The target is a low molecular weight protein arginine phosphatase from a Syntrophomonadaceae bacterium. The site addressed here is made largely of loops, including the phosphate-binding loop, with helices at its edge.

Target sequence: MKKLLFVCSGNTCRSPMAKVIFQQLLSDKNNINITADSAGLFTSPGLPASDSAIRVMFDMGLDLSSHSSQVINESLMTEADLVLTMTREQRLYLAGQFPKKEYKIFTLGQFIGQTDRDIEDPYGRSLEMYRKSSQEIKEILIKVMNKLLDDKTAD

The starting design, a 67-residue minibinder: QPVPFIRDAYNFFQELIDQLKRRAGGNPEAESLAVELEELQARYARGEADAEEVQRLVQQVGEFFRQ

Here is the predicted structure of the unmutated complex.
């Protein structure tokens, strides 16, 4: 069982969207060997996803209305097999906090070989910018899933 | 020791401030937390906020929203 952890600063927008999008992609492939969770660097437990994130996910047929934020911690970092941040700044911060776990921390873009590709923070911008952000996340996550499913190591 | 500046963290603090201000009319706790978080956000932008105070205040804000 491989566990992915998506990370952003607040765990109210980008990382919750990444989680539910990836869960849907796994479901579409009938994959039971990978799970997804999300957390935030500078958040508090129990915050809902932003209204715009909930609306954009709803328009995509995904339910984010029950999301409850959680704070990154040693347990989550230990349990995750792969940690994917939305931006390089978040990756650097997280790697500084958990230096012995840096080997499993990447941005979404880095993991698929697009090292300079960050997911912009849509906060304070239009609903269409949230929609654009979600589509970019989905595009990258399709490649992430294909990379993970193309594991060439024998089971 | 000071928390490194991350633009997204600054923006998230602003999101919390905005939510607190929407509830501040007639709610002294929301008003007080909004002022406190604005002051922390300003210090964070100057490299003057430490991780413990950031964590503590964001936790207090979260507890307010859960009540």
């Amino acid at each position: 069982m491989k566990k992915l952890l998506f990370v952003c600063s607040g765990n109210t927008c980008r990382s919750p969207m990444a989680k539910v999008i990836f869960q849907q992609l796994l479901s579409d492939k009938n994959n039971i060997n990978i799970t997804a969770d999300s957390a935030g660097l500078f958040t508090s437990p129990g915050l809902p996803a932003s209204d715009s994130a909930i609306r954009v996910m709803f328009d995509m047929g995904l339910d984010l209305s029950s999301h409850s934020s959680q704070v990154i911690n040693e347990s989550l970092m230990t349990e995750a097999d792969l940690v994917l941040t939305m931006t390089r700044e978040q990756r650097l911060y997280l790697a500084g906090q958990f230096p012995k776990k840096e080997y499993k921390i990447f941005t979404l873009g880095q993991f698929i070989g697009q090292t300079d590709r960050d997911i912009e923070d849509p906060y304070g911008r239009s609903l269409e910018m949230y929609r654009k952000s979600s589509q970019e996340i989905k595009e990258i996550l399709i490649k992430v899933m294909n990379k993970l499913l193309d594991d060439k190591t024998a089971d | 020791q000071p928390v490194p500046f991350i633009r997204d963290a600054y923006n998230f603090f602003q999101e919390l401030i905005d939510q607190l201000k929407r509830r501040a009319g007639g709610n002294p706790e929301a008003e007080s937390l909004a002022v406190e978080l604005e002051e922390l956000q300003a210090r964070y932008a100057r490299g003057e906020a430490d991780a413990e105070e950031v964590q503590r205040l964001v936790q207090q804000v979260g507890e307010f929203f859960r009540q």

The binder faced the site with its N-terminal loop and helices 1 and 3. All structures and changes in binding described here were computed rather than measured. Each variant was compared with its parent, the best design up to that point.

## Variant 1

With I6S+F13L+V58I, the binder likely ranked below its parent in predicted binding. In the N-terminal loop, Ile6 had rested against the target's Phe42 and Tyr93, whereas serine made no lasting contact, and neighboring loop contacts also lapsed. Leu13 in helix 1 still met Phe42, and Ile58 in helix 3 now reached it too. The loss could not be assigned to one mutation, and all three were dropped.

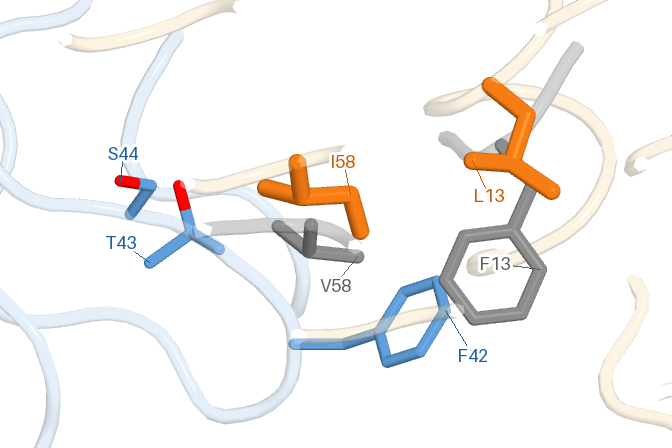
V58I and F13L beside target Phe42, Thr43 and Ser44, with old side chains gray, new ones orange and target residues blue. These views use one predicted model apiece and draw its polar contacts as dashes; only those that persist from model to model count as bonds in the text.

## Variant 2

The D8H variant was predicted to be less able to bind the target. Asp8, in helix 1, had formed a salt bridge with the target's Arg14 and a hydrogen bond with Gln90. Histidine is bulkier and lacks the negative charge, which may explain why the binder could no longer be placed reliably. Asp8 was kept.

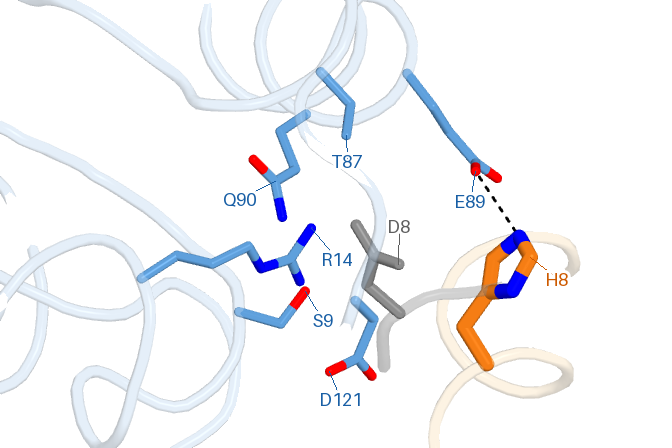
D8H near target Arg14, Gln90 and Asp121.

## Variant 3

Put simply, V3L+Q55H was expected to make the binder stick more tightly. Leu3, in the loop, lay against the target's Phe42 and Tyr93 as valine had. In helix 3, Gln55 had made no persistent contact, while histidine grazed Leu41, Phe42 and Tyr93. Together they may have covered this hydrophobic patch more fully. The variant became the parent.

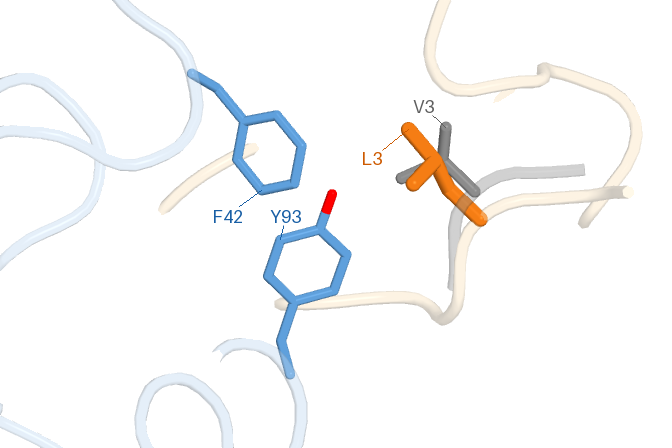
V3L beside target Phe42 and Tyr93.

## Variant 4

With A51D, predicted binding fell below the parent's. Both alanine and aspartate at this helix 3 position only brushed the target's Tyr93, so the contacts did not explain the decline. Ala51 stayed.

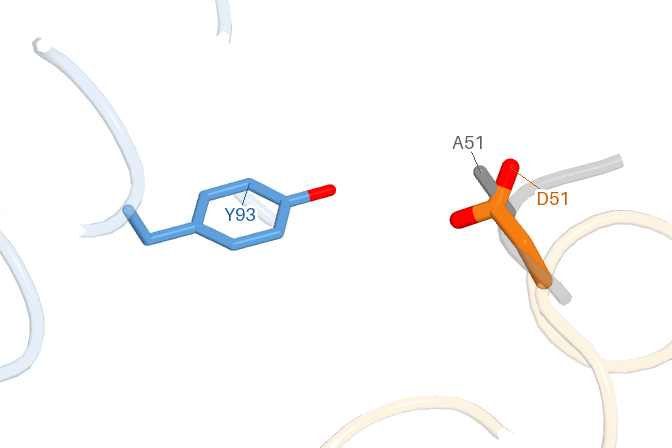
A51D near target Tyr93.

## Variant 5

D8E was thought, from the prediction, to leave the binder less able to bind. Glutamate kept the bonds to the target's Arg14 and Gln90, exchanged a hydrogen bond to Thr87 for one to Ser9, and pressed against the like-charged Asp121. The binder's loop contacts also shifted, with Leu3 and Ile6 leaving Phe42 and Phe5 meeting the target instead. Side-chain length evidently mattered as well as charge, and aspartate was retained.

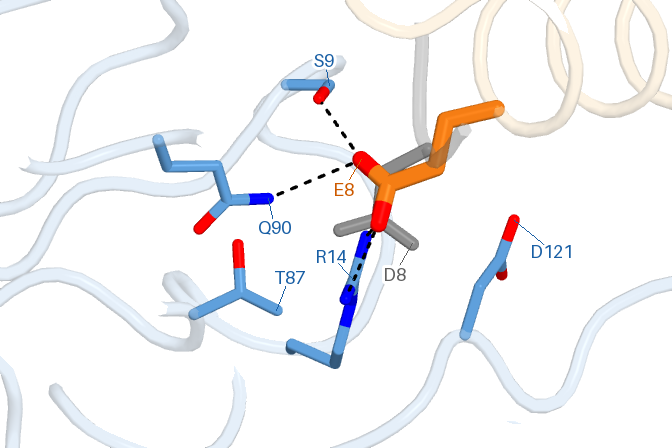
D8E among target Ser9, Arg14, Thr87, Gln90 and Asp121.

## Variant 6

V58I alone was predicted to make the binder stick less tightly. Isoleucine lay against the target's Thr43 and Ser44 just as valine had, so the contacts revealed no cause. The mutation, rejected again, may also have contributed to the result for variant 1.

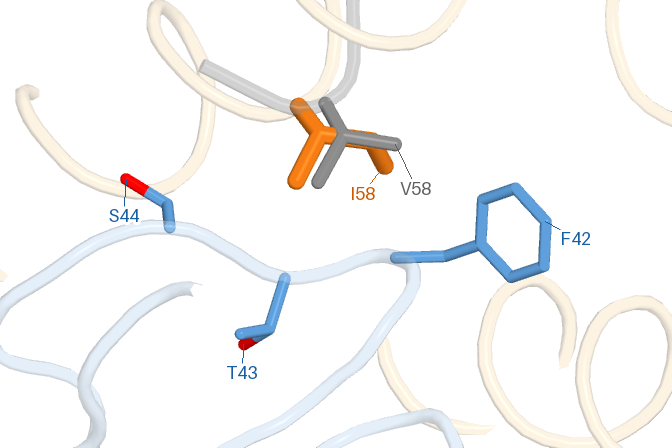
V58I beside target Phe42, Thr43 and Ser44.

## Variant 7

With R7H+D8R, the binder ranked far below its parent in predicted binding, and its position became uncertain. Arg7, in helix 1, had bonded to the target's Glu89 through its backbone, which histidine could in principle also do. The charge reversal at position 8 was the likelier cause, since it replaced the partner of the target's Arg14 with another arginine. Neither mutation was kept.

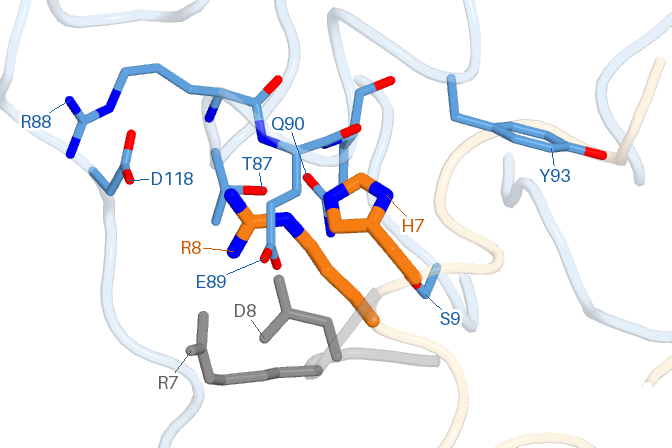
D8R and R7H laid onto the parent's pose, near target Ser9, Thr87, Glu89 and Gln90.

## Variant 8

The R7L+Q59Y+R66A variant was predicted to be far less able to bind, and no dependable complex emerged. Besides changing Arg7, it altered two helix 3 residues: Gln59, which had skimmed the target's Ser44, and Arg66, which had hydrogen-bonded to Ser44 and the Pro45 backbone. Alanine's side chain can make neither bond, a plausible but unisolated cause. The parent stood.

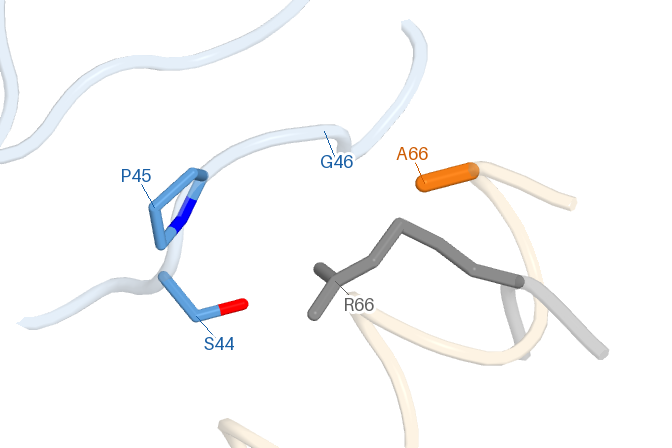
R66A near target Ser44, Pro45 and Gly46.

## Variant 9

D18W+G62Q was expected to make the binder stick far less tightly, and left its placement unresolved. Asp18, in helix 1, had hydrogen-bonded to the target's Tyr123, while Gly62, in helix 3, sat close to Ser44 and Leu47. Tryptophan removed a hydrogen-bond acceptor, and glutamine added bulk where there may have been little room. Both were discarded.

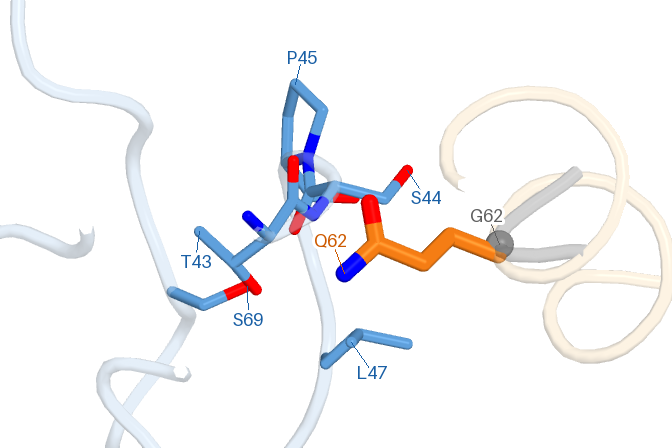
G62Q laid onto the parent's pose, near target Thr43, Ser44, Pro45 and Leu47.

## Variant 10

With A9P, the binder fell far below its parent in predicted binding and had no well-defined position on the target. Ala9, in helix 1, had touched the target's Phe42 and bonded to Ser9 through its backbone. Proline lacks an amide hydrogen and restricts the backbone, so it may have distorted the helix beside Asp8. It was rejected.

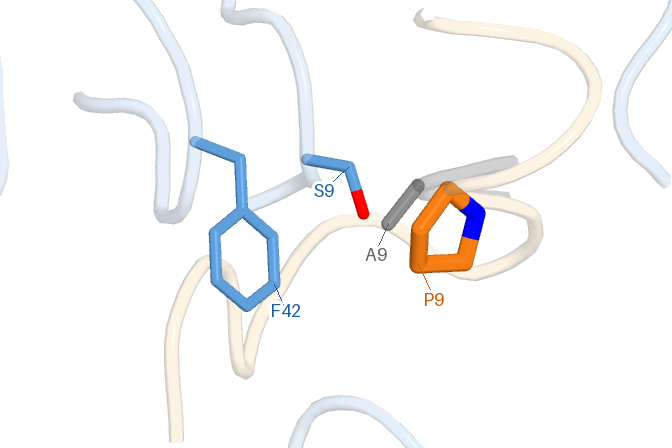
A9P laid onto the parent's pose, beside target Ser9 and Phe42.

## Variant 11

The A9L+F13L+Q19R variant was predicted to be far better able to bind. All three mutations lay in helix 1. Leu9 offered the target's Phe42 a larger hydrophobic side chain, though without the backbone bond to Ser9, while Leu13 gave up its contact with Phe42. Arg19 reached the Pro48 backbone, where glutamine had found no steady partner. The binder's Glu15 and Gln59 also gained hydrogen bonds, to Thr12 and the Thr43 backbone respectively. The credit could not be divided, and all three mutations entered the new parent.

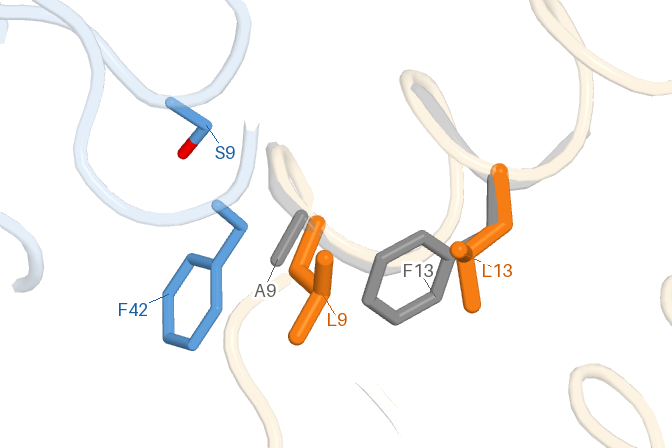
A9L and F13L near target Ser9 and Phe42.

## Variant 12

Put simply, Q59L+F65P was expected to loosen the binder's hold. In helix 3, Gln59 had hydrogen-bonded to the target's Thr43 and Ser44, but leucine managed only a backbone bond to Ser44. Proline abandoned Phe65's contact with Leu47 and may have disturbed the helix end, since Arg66 also lost its bond to Ser44. The parent was unchanged.

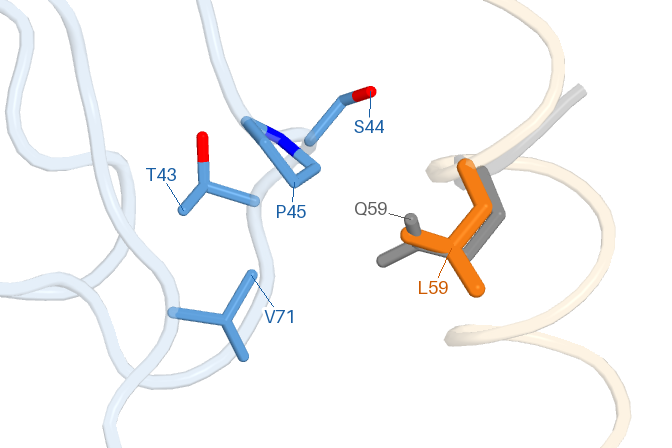
Q59L near target Thr43, Ser44 and Pro45.

## Variant 13

With I6L, the binder likely ranked alongside its parent in predicted binding. Leucine preserved the loop's contacts with the target's Phe42 and Tyr93 and added one with Glu89. The two isomers appeared interchangeable here, and Ile6 remained.

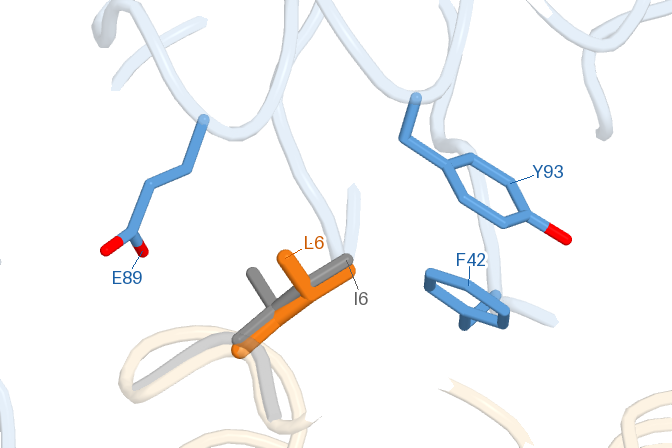
I6L beside target Phe42, Glu89 and Tyr93.

## Variant 14

The L3V+L9I+E15Q variant was modelled as less able to bind. Ile9 still met the target's Phe42, and Gln15 kept glutamate's hydrogen bond to Thr12 and contact with Tyr123. The clearest change was in the binder's loop, where Val3 and Ile6 both lost touch with Phe42 and Tyr93. That release may have mattered, although no mutation was tested alone. None was adopted.

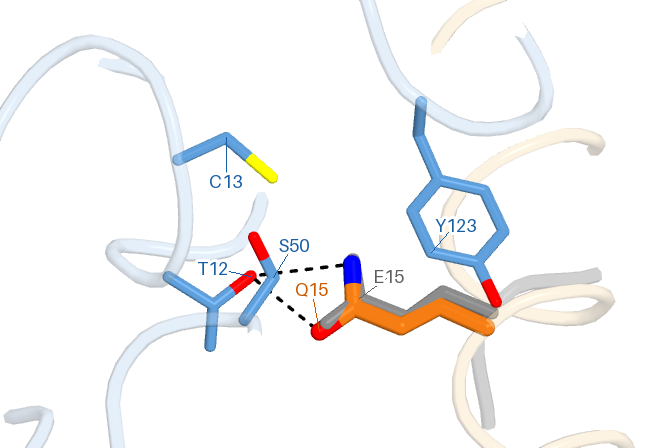
E15Q near target Thr12, Ser50 and Tyr123.

## Variant 15

N11G+F12Y was predicted to make the binder stick far less tightly. Glycine removed Asn11's hydrogen bond to the target's Asp121 and may have destabilized helix 1. Tyr12 stayed against Gly10, Phe42 and Thr43 and gained a hydrogen bond to Thr43, but lost Leu47. Its hydroxyl may have suited this largely nonpolar spot poorly. Either mutation could have been responsible, and both were dropped.

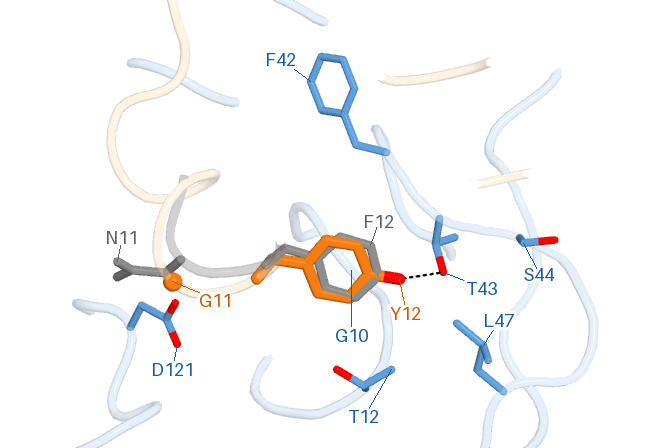
F12Y and N11G near target Gly10, Phe42, Thr43, Leu47 and Asp121.

## Variant 16

With R19K+R66M, predicted binding fell far below the parent's. Lys19 merely grazed the target's Pro48, and Met66 rested on Gly46 instead of bonding to Ser44 and Pro45. The binder's Gln59 lost its hydrogen bonds too. Arginine's long reach and multiple donors seemed well suited to this loop's exposed oxygen atoms, and both arginines were kept.

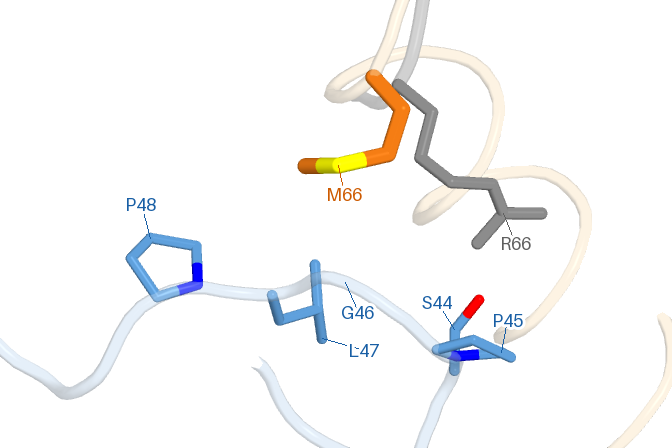
R66M beside the target loop from Ser44 to Pro48.

## Variant 17

The L9I+D18Y+R66L variant was expected to be far less able to bind. Ile9 kept its contact with the target's Phe42, but Tyr18 lost aspartate's hydrogen bond to Tyr123, and Leu66 traded the bonds to Ser44 and Pro45 for contact with Gly46. Nonpolar contact again seemed a poor substitute for hydrogen bonds there. The parent stood.

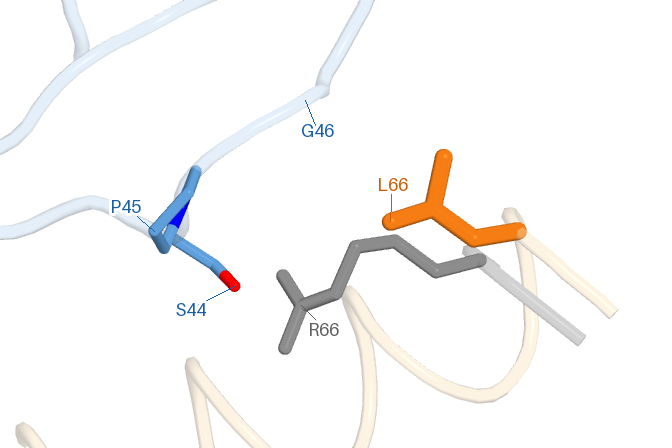
R66L near target Ser44, Pro45 and Gly46.

## Variant 18

D8R+V54I+E63Y was predicted to make the binder stick far less tightly, with no trustworthy placement. In helix 3, Val54 and Glu63 had only skimmed the target's Phe42 and Ser44, respectively. As in variant 7, suspicion fell chiefly on Arg8, which would repel the target's Arg14. All three were rejected.

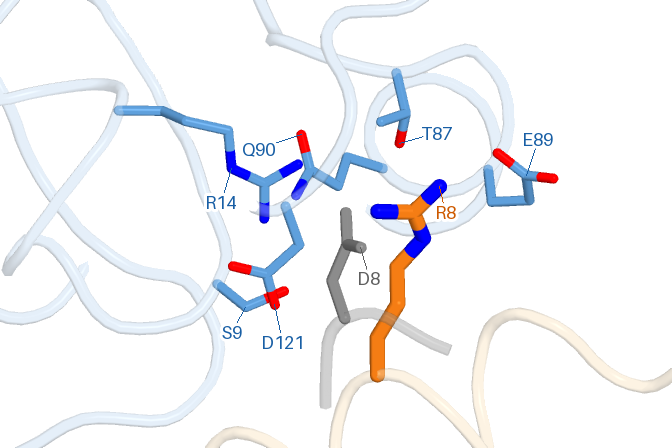
D8R near target Arg14, Gln90 and Asp121.

## Variant 19

With I6D, the binder likely ranked above its parent in predicted binding. Aspartate gave up isoleucine's contacts with the target's Phe42 and Tyr93 and lay against Glu89, which does not explain a gain. Aspartate just before a helix can cap its N-terminus, so it may have steadied helix 1. Serine can also cap, but was tried only alongside other mutations. I6D was kept.

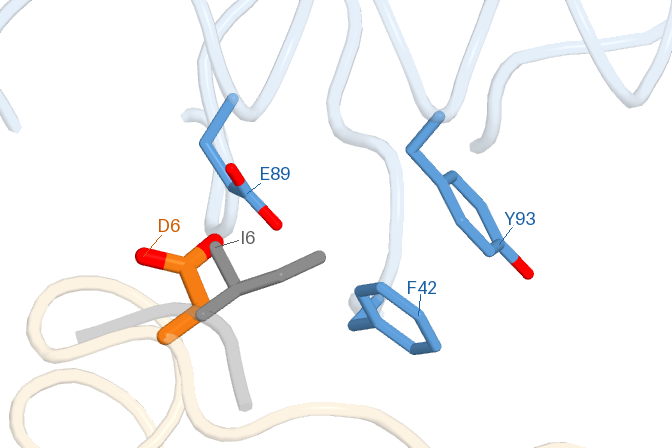
I6D near target Phe42, Glu89 and Tyr93.

## What the target favors

The best design carried V3L+I6D+A9L+F13L+Q19R+Q55H. It was predicted to bind far better than the starting design, with a confidently modelled interface.

Final sequence: QPLPFDRDLYNFLQELIDRLKRRAGGNPEAESLAVELEELQARYARGEADAEEVHRLVQQVGEFFRQ

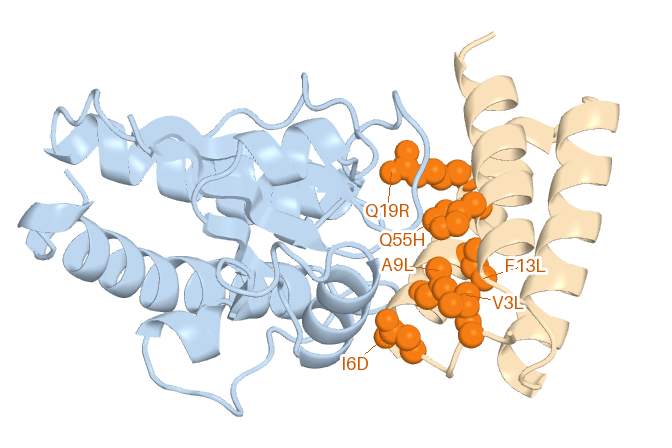
The final complex, with the target pale blue, the binder pale orange and side chains that differ from the start as orange spheres.

The predictions favored a short acidic side chain at binder position 8, paired with the target's Arg14 and Gln90. Even glutamate fell short of aspartate. They also favored a largely hydrophobic surround for the target's Phe42, supplied by the binder's Leu3, Leu9, Phe12, Val54 and His55, with Val58 against Thr43 and Phe65 against Leu47. Position 6 did not need to be hydrophobic and did best as aspartate.

Around this center, the favored designs offered hydrogen-bonding side chains. From binder to target, these joined Asn11 to Asp121, Glu15 to Thr12, Asp18 to Tyr123, Arg19 to the Pro48 backbone, Gln59 to Ser44, and Arg66 to Ser44 and the Pro45 backbone. Their individual importance is less certain, because they were changed only in combinations.

The predictions disfavored proline at position 9, aspartate at 51, isoleucine at 58 and every replacement tried for Asp8. Every variant that exchanged Asp18 or Arg66 for an aromatic or nonpolar residue was also predicted to bind far less well.